Scientist: The target is a LytTR family transcriptional regulator from Lacihabitans: MKTKTREIVPNEIIHLVADINYTTIYFKDGTSFYSSYALGHFEKKHKLPSNFLRINRSIIINTDFLGKVKNEAGKMYAYLQNGNCFKISRRRTFLFSEFD

The starting nanobody, numbered sequentially, is: QVQLVESGGGLVQAGGSLRLSCAASGSDFSFVRRGWYRQAPGKQRELVAAILSTRFIYYADSVKGRFTISRDNAKNTVYLQMNSLKPGDTAVYYCNLASVGPDDDYRYWGQGTQVTVSS

A model of the two together, with the target as the first chain:
Amino acid sequence: MKTKTREIVPNEIIHLVADINYTTIYFKDGTSFYSSYALGHFEKKHKLPSNFLRINRSIIINTDFLGKVKNEAGKMYAYLQNGNCFKISRRRTFLFSEFD
Amino acid sequence: QVQLVESGGGLVQAGGSLRLSCAASGSDFSFVRRGWYRQAPGKQRELVAAILSTRFIYYADSVKGRFTISRDNAKNTVYLQMNSLKPGDTAVYYCNLASVGPDDDYRYWGQGTQVTVSS
Repeated sequence: MKTKTREIVPNEIIHLVADINYTTIYFKDGTSFYSSYALGHFEKKHKLPSNFLRINRSIIINTDFLGKVKNEAGKMYAYLQNGNCFKISRRRTFLFSEFD
Repeated sequence: QVQLVESGGGLVQAGGSLRLSCAASGSDFSFVRRGWYRQAPGKQRELVAAILSTRFIYYADSVKGRFTISRDNAKNTVYLQMNSLKPGDTAVYYCNLASVGPDDDYRYWGQGTQVTVSS
């Protein structure tokens, strides 16, 4: 039975990924936790610290682990320090334009 | 609503230092990008420095090594420490705040603070 909750330590989180009504939380040690809360829950009711940023419908990143941002053919991508890469939605690219 | 209050400008001799502050008051935000822009008479407004996180900071080439941006999230305040000031740094300095929430994105500007560097 999976009724226990993992204690969430924000400094250990690299990014969060939406899966319909669930969220997978990825940690810097390579482990993950499958939460029954939707991604929006971590923006509203259990609000993560201000270094966390939703970059598209599916992804919240911890900007302390942001390695670089690249603009390729008008599309902007966030590269995390662990090598993961995610597209930044067009509406949010204004936050990053001076950093590519 | 969000209000930005800039302070710390003034007149200083070349080689001197000033520290600008920009305090934000208002709504709770999920994320905040903060920046300093400047505009000299007859010139386009330019980005001087911006901060997304402690590890993701931008400086214009003209100010690298002399200016330092920092923030205090508890006070909703961003700072610009300006050292080794030159007459070419003379401008109105504007605080900028960009924020994203679950439903909305926001951008705000301060009214500006004058920095004058005499030779």

Colleague: All structures and changes in binding described here are predictions, not measurements.

Scientist: The first step is L52->G, in the binder's CDR2, where the leucine rests against target F96 and F99. Does it improve predicted complementarity?

Colleague: No, predicted binding worsens greatly, and no reliable pose emerges. Glycine has no side chain, so it probably leaves a gap beside those rings. The starting design remains the parent sequence.

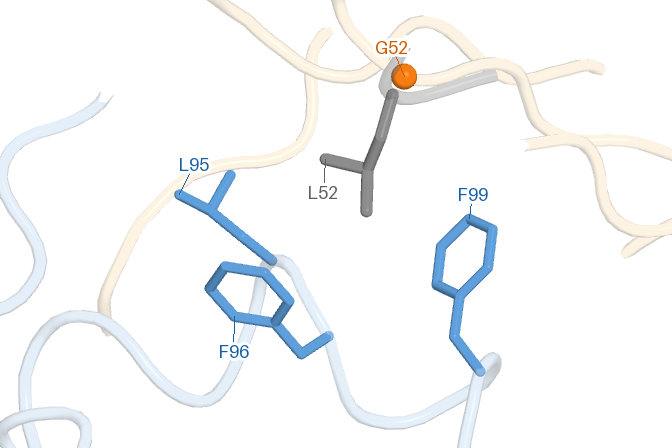
L52->G overlaid on the parent pose near target L95, F96 and F99, with the old side chain gray, the new residue orange and target residues blue. Dashes in these pictures mark polar contacts in a single prediction; some don't hold up in repeat predictions, and the text doesn't count them.

Scientist: Next is D28->T + L52->P + T54->I + V100->A. Besides the leucine's contacts, binder V100 meets target L53, R92 and L95, while D28 and T54 graze target K47 and D64. Is this variant expected to bind worse?

Colleague: Yes, far worse, with no dependable pose. Proline may distort CDR2 and alanine offers less hydrophobic surface, but their effects can't be separated.

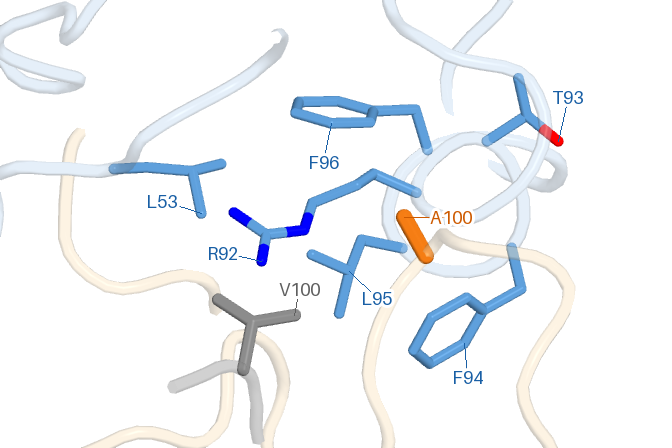
V100->A overlaid on the parent pose, near target L53, R92 and L95.

Scientist: Binder S53 hydrogen-bonds to the target's T63 backbone, R107 lies against target F94, and F29 has no steady partner. What does F29->N + S53->P + R107->T do to predicted binding?

Colleague: It weakens it sharply, and the binder can't be placed with confidence. Proline cannot donate a hydrogen bond, which may contribute.

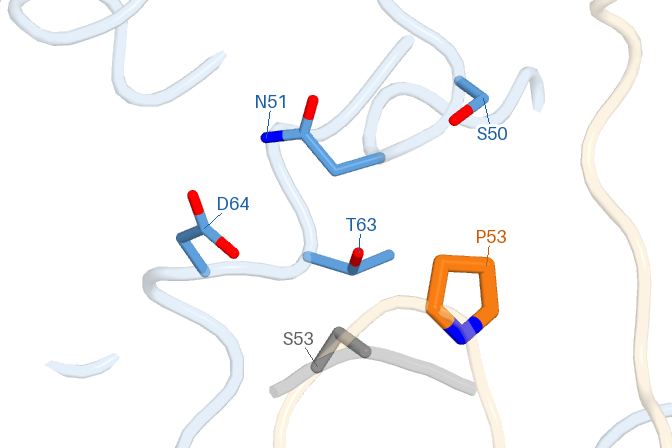
S53->P beside target T63 and D64.

Scientist: F31->M + A50->G + S53->D changes that serine again, along with F31, which brushes target S50, and A50, which meets target F99. Identify the impact on computed binding strength.

Colleague: It decreases greatly, again without a trustworthy pose. Aspartate may suit the target backbone poorly, and glycine removes a methyl group from beside target F99.

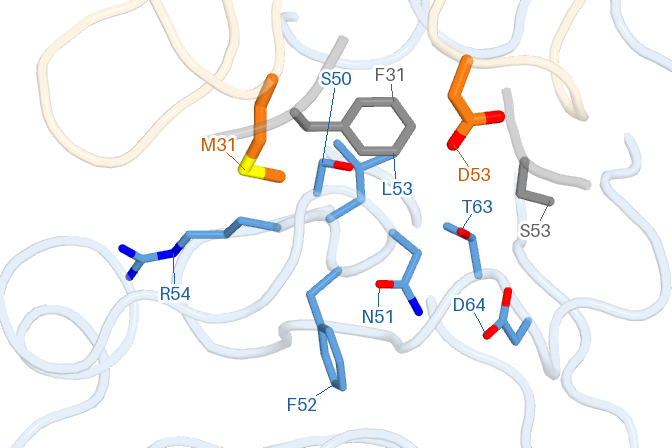
F31->M + S53->D near target S50, T63 and D64.

Scientist: How would L52->I alone, at the contact with target F96 and F99, change the binder's engagement?

Colleague: It strengthens predicted engagement, giving a new parent sequence. Isoleucine keeps both rings and also reaches target T63, while binder R55 gains a hydrogen bond to target Q81. The volume is the same, so branching nearer the backbone probably fits better.

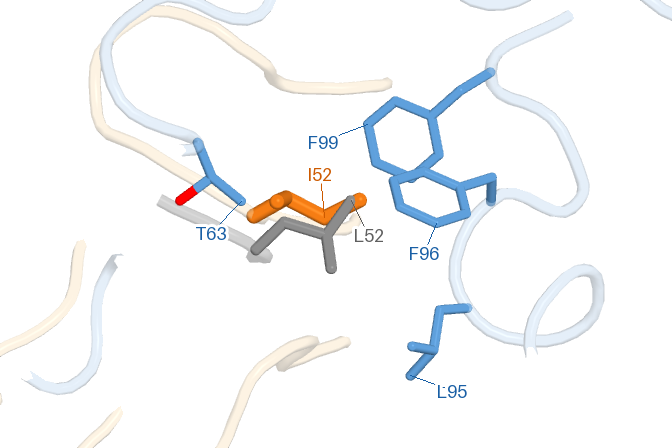
L52->I among target T63, L95, F96 and F99.

Scientist: Now take S30->K + A98->G + D103->E + Y106->A. Binder S30 touches target S50, A98 grazes target F94 and L95, D103 grazes target R91, and Y106 has no stable contact. Does complementarity improve?

Colleague: Yes, predicted binding improves, and all four are carried forward. Binder K30 keeps target S50 and adds a hydrogen bond to the target's F52 backbone. Binder G98 and A106 make only glancing contacts, and E103 no steady one. The new bond may help, though it isn't isolated, and binder R55 loses its bond to target Q81.

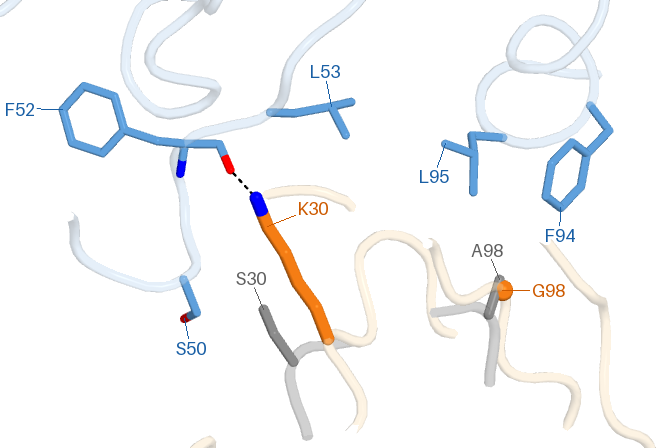
S30->K + A98->G near target S50, F52, F94 and L95.

Scientist: Binder V32 sits against target L53 and L95, R55 skims target D64 and Q81, and Y58 lies on target F99. Is V32->A + R55->S + Y58->K going to bind worse?

Colleague: No, it is predicted to bind better, and becomes the parent sequence. Binder A32 and K58 keep their predecessors' partners, while S55 hydrogen-bonds to the target's D64 backbone. In the binder's framework, Y37 gains a hydrogen bond to target E98. Less bulk may let the surfaces settle together, although no single substitution can take the credit.

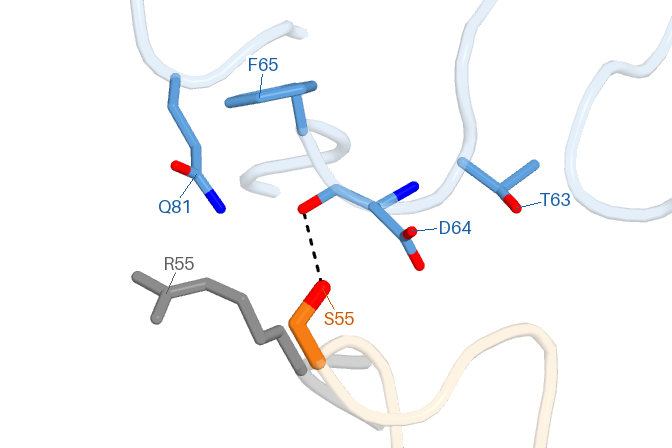
R55->S near target D64 and Q81.

Scientist: In CDR1, binder R33 forms a salt bridge with target E98 and hydrogen bonds to target L95 and S97. Binder A50 meets target F99, and T54 grazes target D64. What does R33->L + A50->R + T54->P do to binding?

Colleague: It weakens predicted binding greatly, and the pose shifts. Binder R50 takes over the salt bridge and touches target F99, but L33 only brushes target S50, and P54 stays marginal. Relocating the charge apparently cannot replace the original hydrogen bonds.

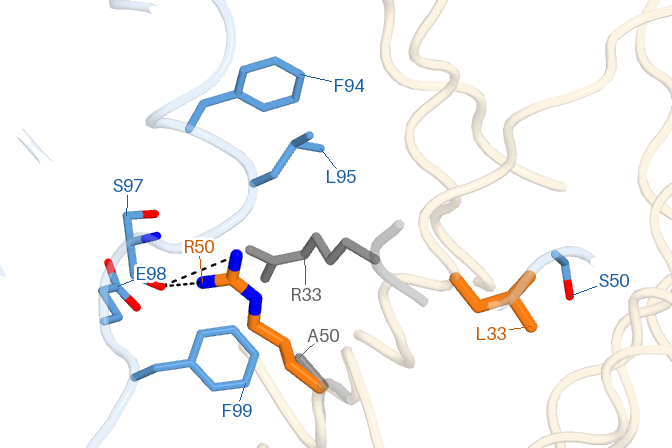
R33->L + A50->R near target S97, E98 and F99, with the parent binder overlaid on the new pose.

Scientist: Binder K30 holds target S50 and the F52 backbone, while R107 and, faintly, A106 touch target F94. Identify the impact of K30->Y + A106->K + R107->Y.

Colleague: Predicted binding strength is about the same, so the parent sequence stays. Binder Y30 bonds to the target's S50 backbone instead, and K106 remains peripheral. Binder Y107 still covers target F94, adding hydrogen bonds to its backbone and to target S97. Gains and losses may cancel.

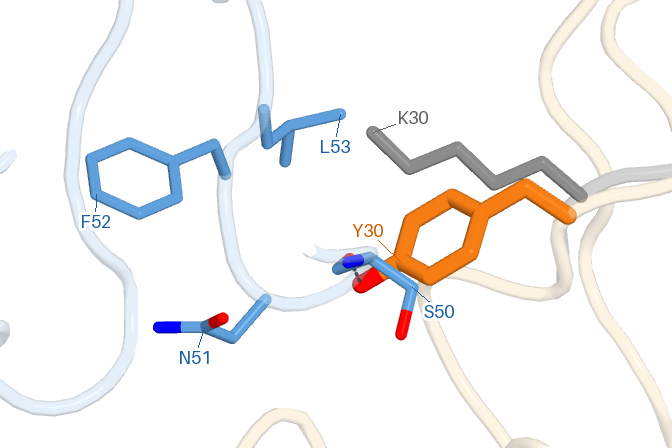
K30->Y beside target S50 and F52.

Scientist: Binder I52 contacts target T63, F96 and F99. In CDR3, D105 forms salt bridges with target R91 and R92 and, like R107, touches target F94. How would I52->M + D105->Q + R107->I change engagement?

Colleague: It weakens modelled engagement. Binder M52 adds target L95, and Q105 and I107 keep target F94, but the salt bridges disappear, as do binder K30's contacts. Losing the negative charge beside two arginines is a plausible cost.

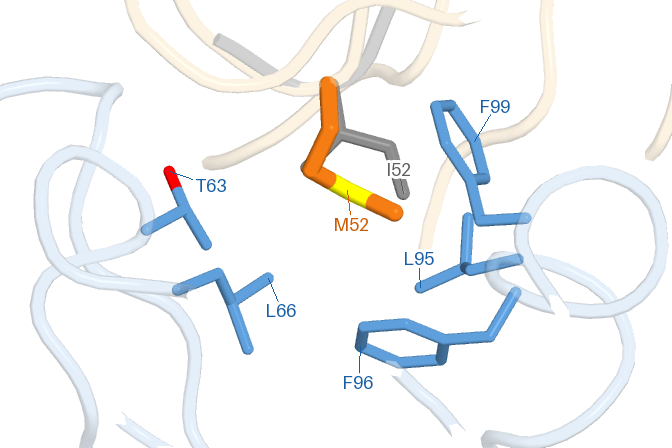
I52->M among target T63, L95, F96 and F99.

Scientist: Consider R33->K + F56->Y + S99->G + G101->L. Binder R33 has its network around target E98, F56 spans target L66 through V69 and F99, and S99 and G101 graze target F94 and R92. Does the fit improve?

Colleague: No, predicted binding is much worse. Binder K33 retains the salt bridge without arginine's hydrogen bonds, Y56 keeps most contacts, and G99 skims target L95. Binder L101 meets target R92, while neighbouring V100 loses its packing. Either the missing bonds or crowding in CDR3 could be responsible.

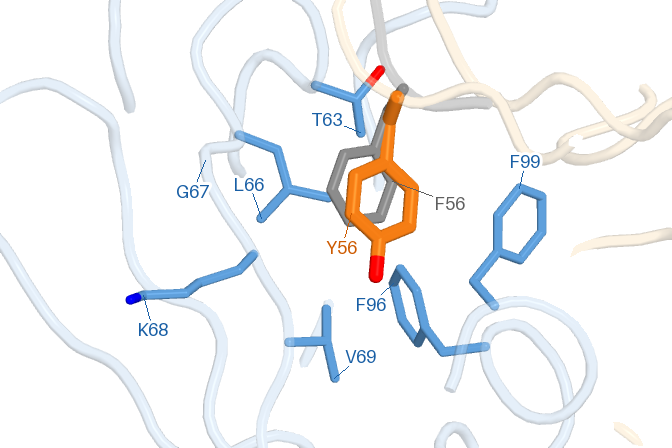
F56->Y against target L66, K68, V69 and F99.

Scientist: Binder D104, in CDR3, has no lasting target contact. Is D104->E expected to bind worse?

Colleague: No, about equally, and it isn't kept. Binder D105 gains packing against target R91, but the glutamate finds no steady partner. Preserving the charge away from the interface probably changes little.

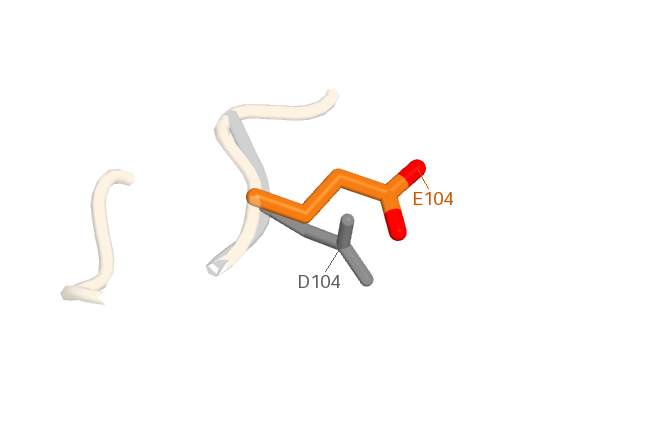
D104->E, with no target residue near enough to show.

Scientist: Binder K30 and S53 bond to the target backbone at F52 and T63, while I51 and T54 lightly touch target F99 and D64. What does K30->R + I51->L + S53->L + T54->Y do to binding?

Colleague: It weakens predicted binding severely. Binder R30 and Y54 hydrogen-bond to target S50, and binder L53 meets target N51, L53 and T63. However, the bonds to the target's T63 and D64 backbone vanish, suggesting that added bulk unseats CDR2.

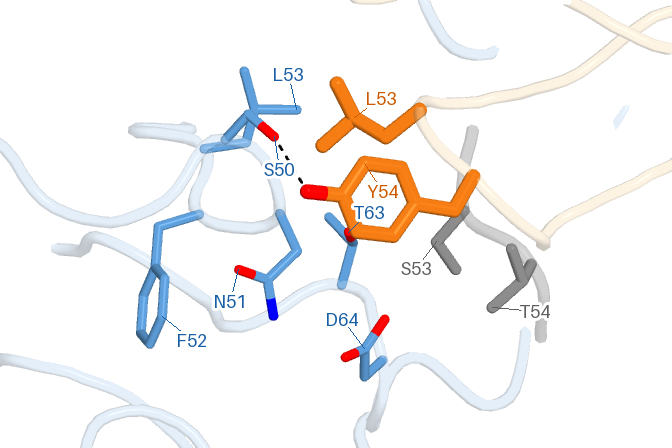
S53->L + T54->Y near target S50, N51, T63 and D64.

Scientist: Identify the impact of I52->F alone, where isoleucine nestles among target T63, F96 and F99.

Colleague: Computed binding strength decreases steeply. The ring keeps those partners and adds target L95, but binder A32 and Y37 lose packing, and K30 trades the target's F52 backbone for that of L48. The ring is probably too large to fit without disturbing other contacts.

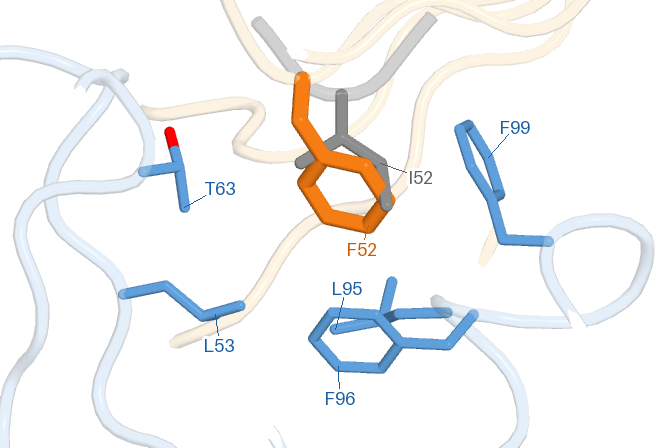
I52->F among target T63, L95, F96 and F99.

Scientist: How would R107->E, reversing a charge that lies against target F94, change engagement?

Colleague: It leaves predicted engagement essentially unchanged, and the parent sequence stands. Glutamate also rests on target F94, so charge seems unimportant here. Binder R33 loses its hydrogen bonds, and the contacts don't explain why that is tolerated. It cautions against blaming earlier setbacks on those bonds alone.

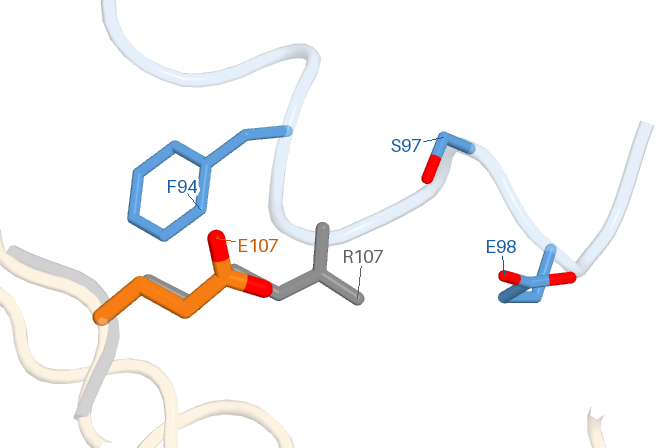
R107->E near target F94, S97 and E98.

Scientist: Binder D28 now pairs with target K45, S53 and S55 bond to the target's T63 and D64 backbone, and D105 pairs with target R91 and R92. Does D28->E + S53->T + S55->E + D105->F improve complementarity?

Colleague: No, predicted binding worsens greatly, leaving no credible pose. Phenylalanine cannot form salt bridges, and binder E55 may repel target D64, though neither effect is isolated.

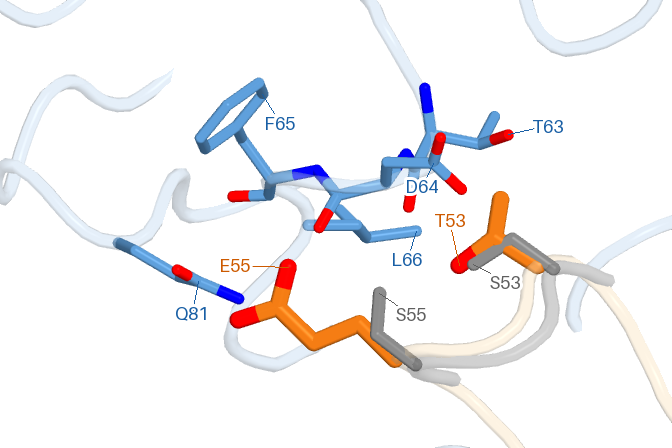
S53->T + S55->E overlaid on the parent pose, near target T63, D64 and Q81.

Scientist: Which design is best overall?

Colleague: It combines S30->K + V32->A + L52->I + R55->S + Y58->K + A98->G + D103->E + Y106->A. Its interface is confidently modelled, and it is predicted to bind far better than the start: QVQLVESGGGLVQAGGSLRLSCAASGSDFKFARRGWYRQAPGKQRELVAAIISTSFIKYADSVKGRFTISRDNAKNTVYLQMNSLKPGDTAVYYCNLGSVGPEDDARYWGQGTQVTVSS

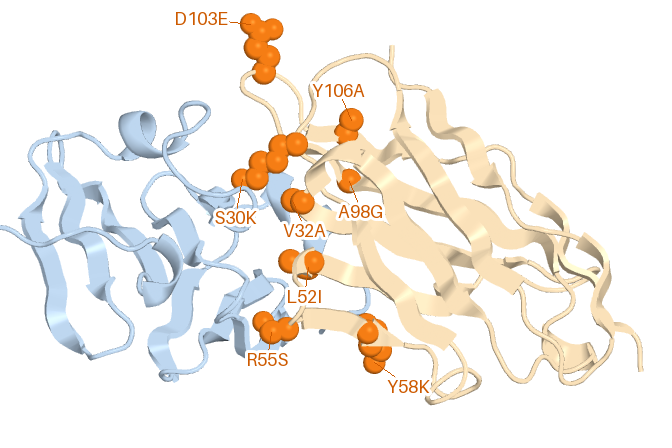
The final complex, with the target pale blue, the binder pale orange and side chains differing from the start as orange spheres.

Scientist: What does this target want from a binder?

Colleague: The predictions favor a closely fitted hydrophobic core around target L95, F96 and F99. The clearest evidence is at binder position 52, where isoleucine beats leucine, and both glycine and phenylalanine fare badly. Binder A32, A50, F56 and V100 supply the surrounding nonpolar contacts.

Around that core, they favor small hydrogen-bonding residues at binder 53 and 55, arginine at 33 facing target E98, and aspartate at 105 facing target R91 and R92. Binder K30 adds a backbone hydrogen bond. These preferences come from combined substitutions, so they are less certain.

Binder positions 104 and 107 appear tolerant. The changes to avoid are proline or extra bulk in CDR2, crowding beside binder V100, and removing the charge at binder 105. New contacts are not expected to help when they displace ones that already fit.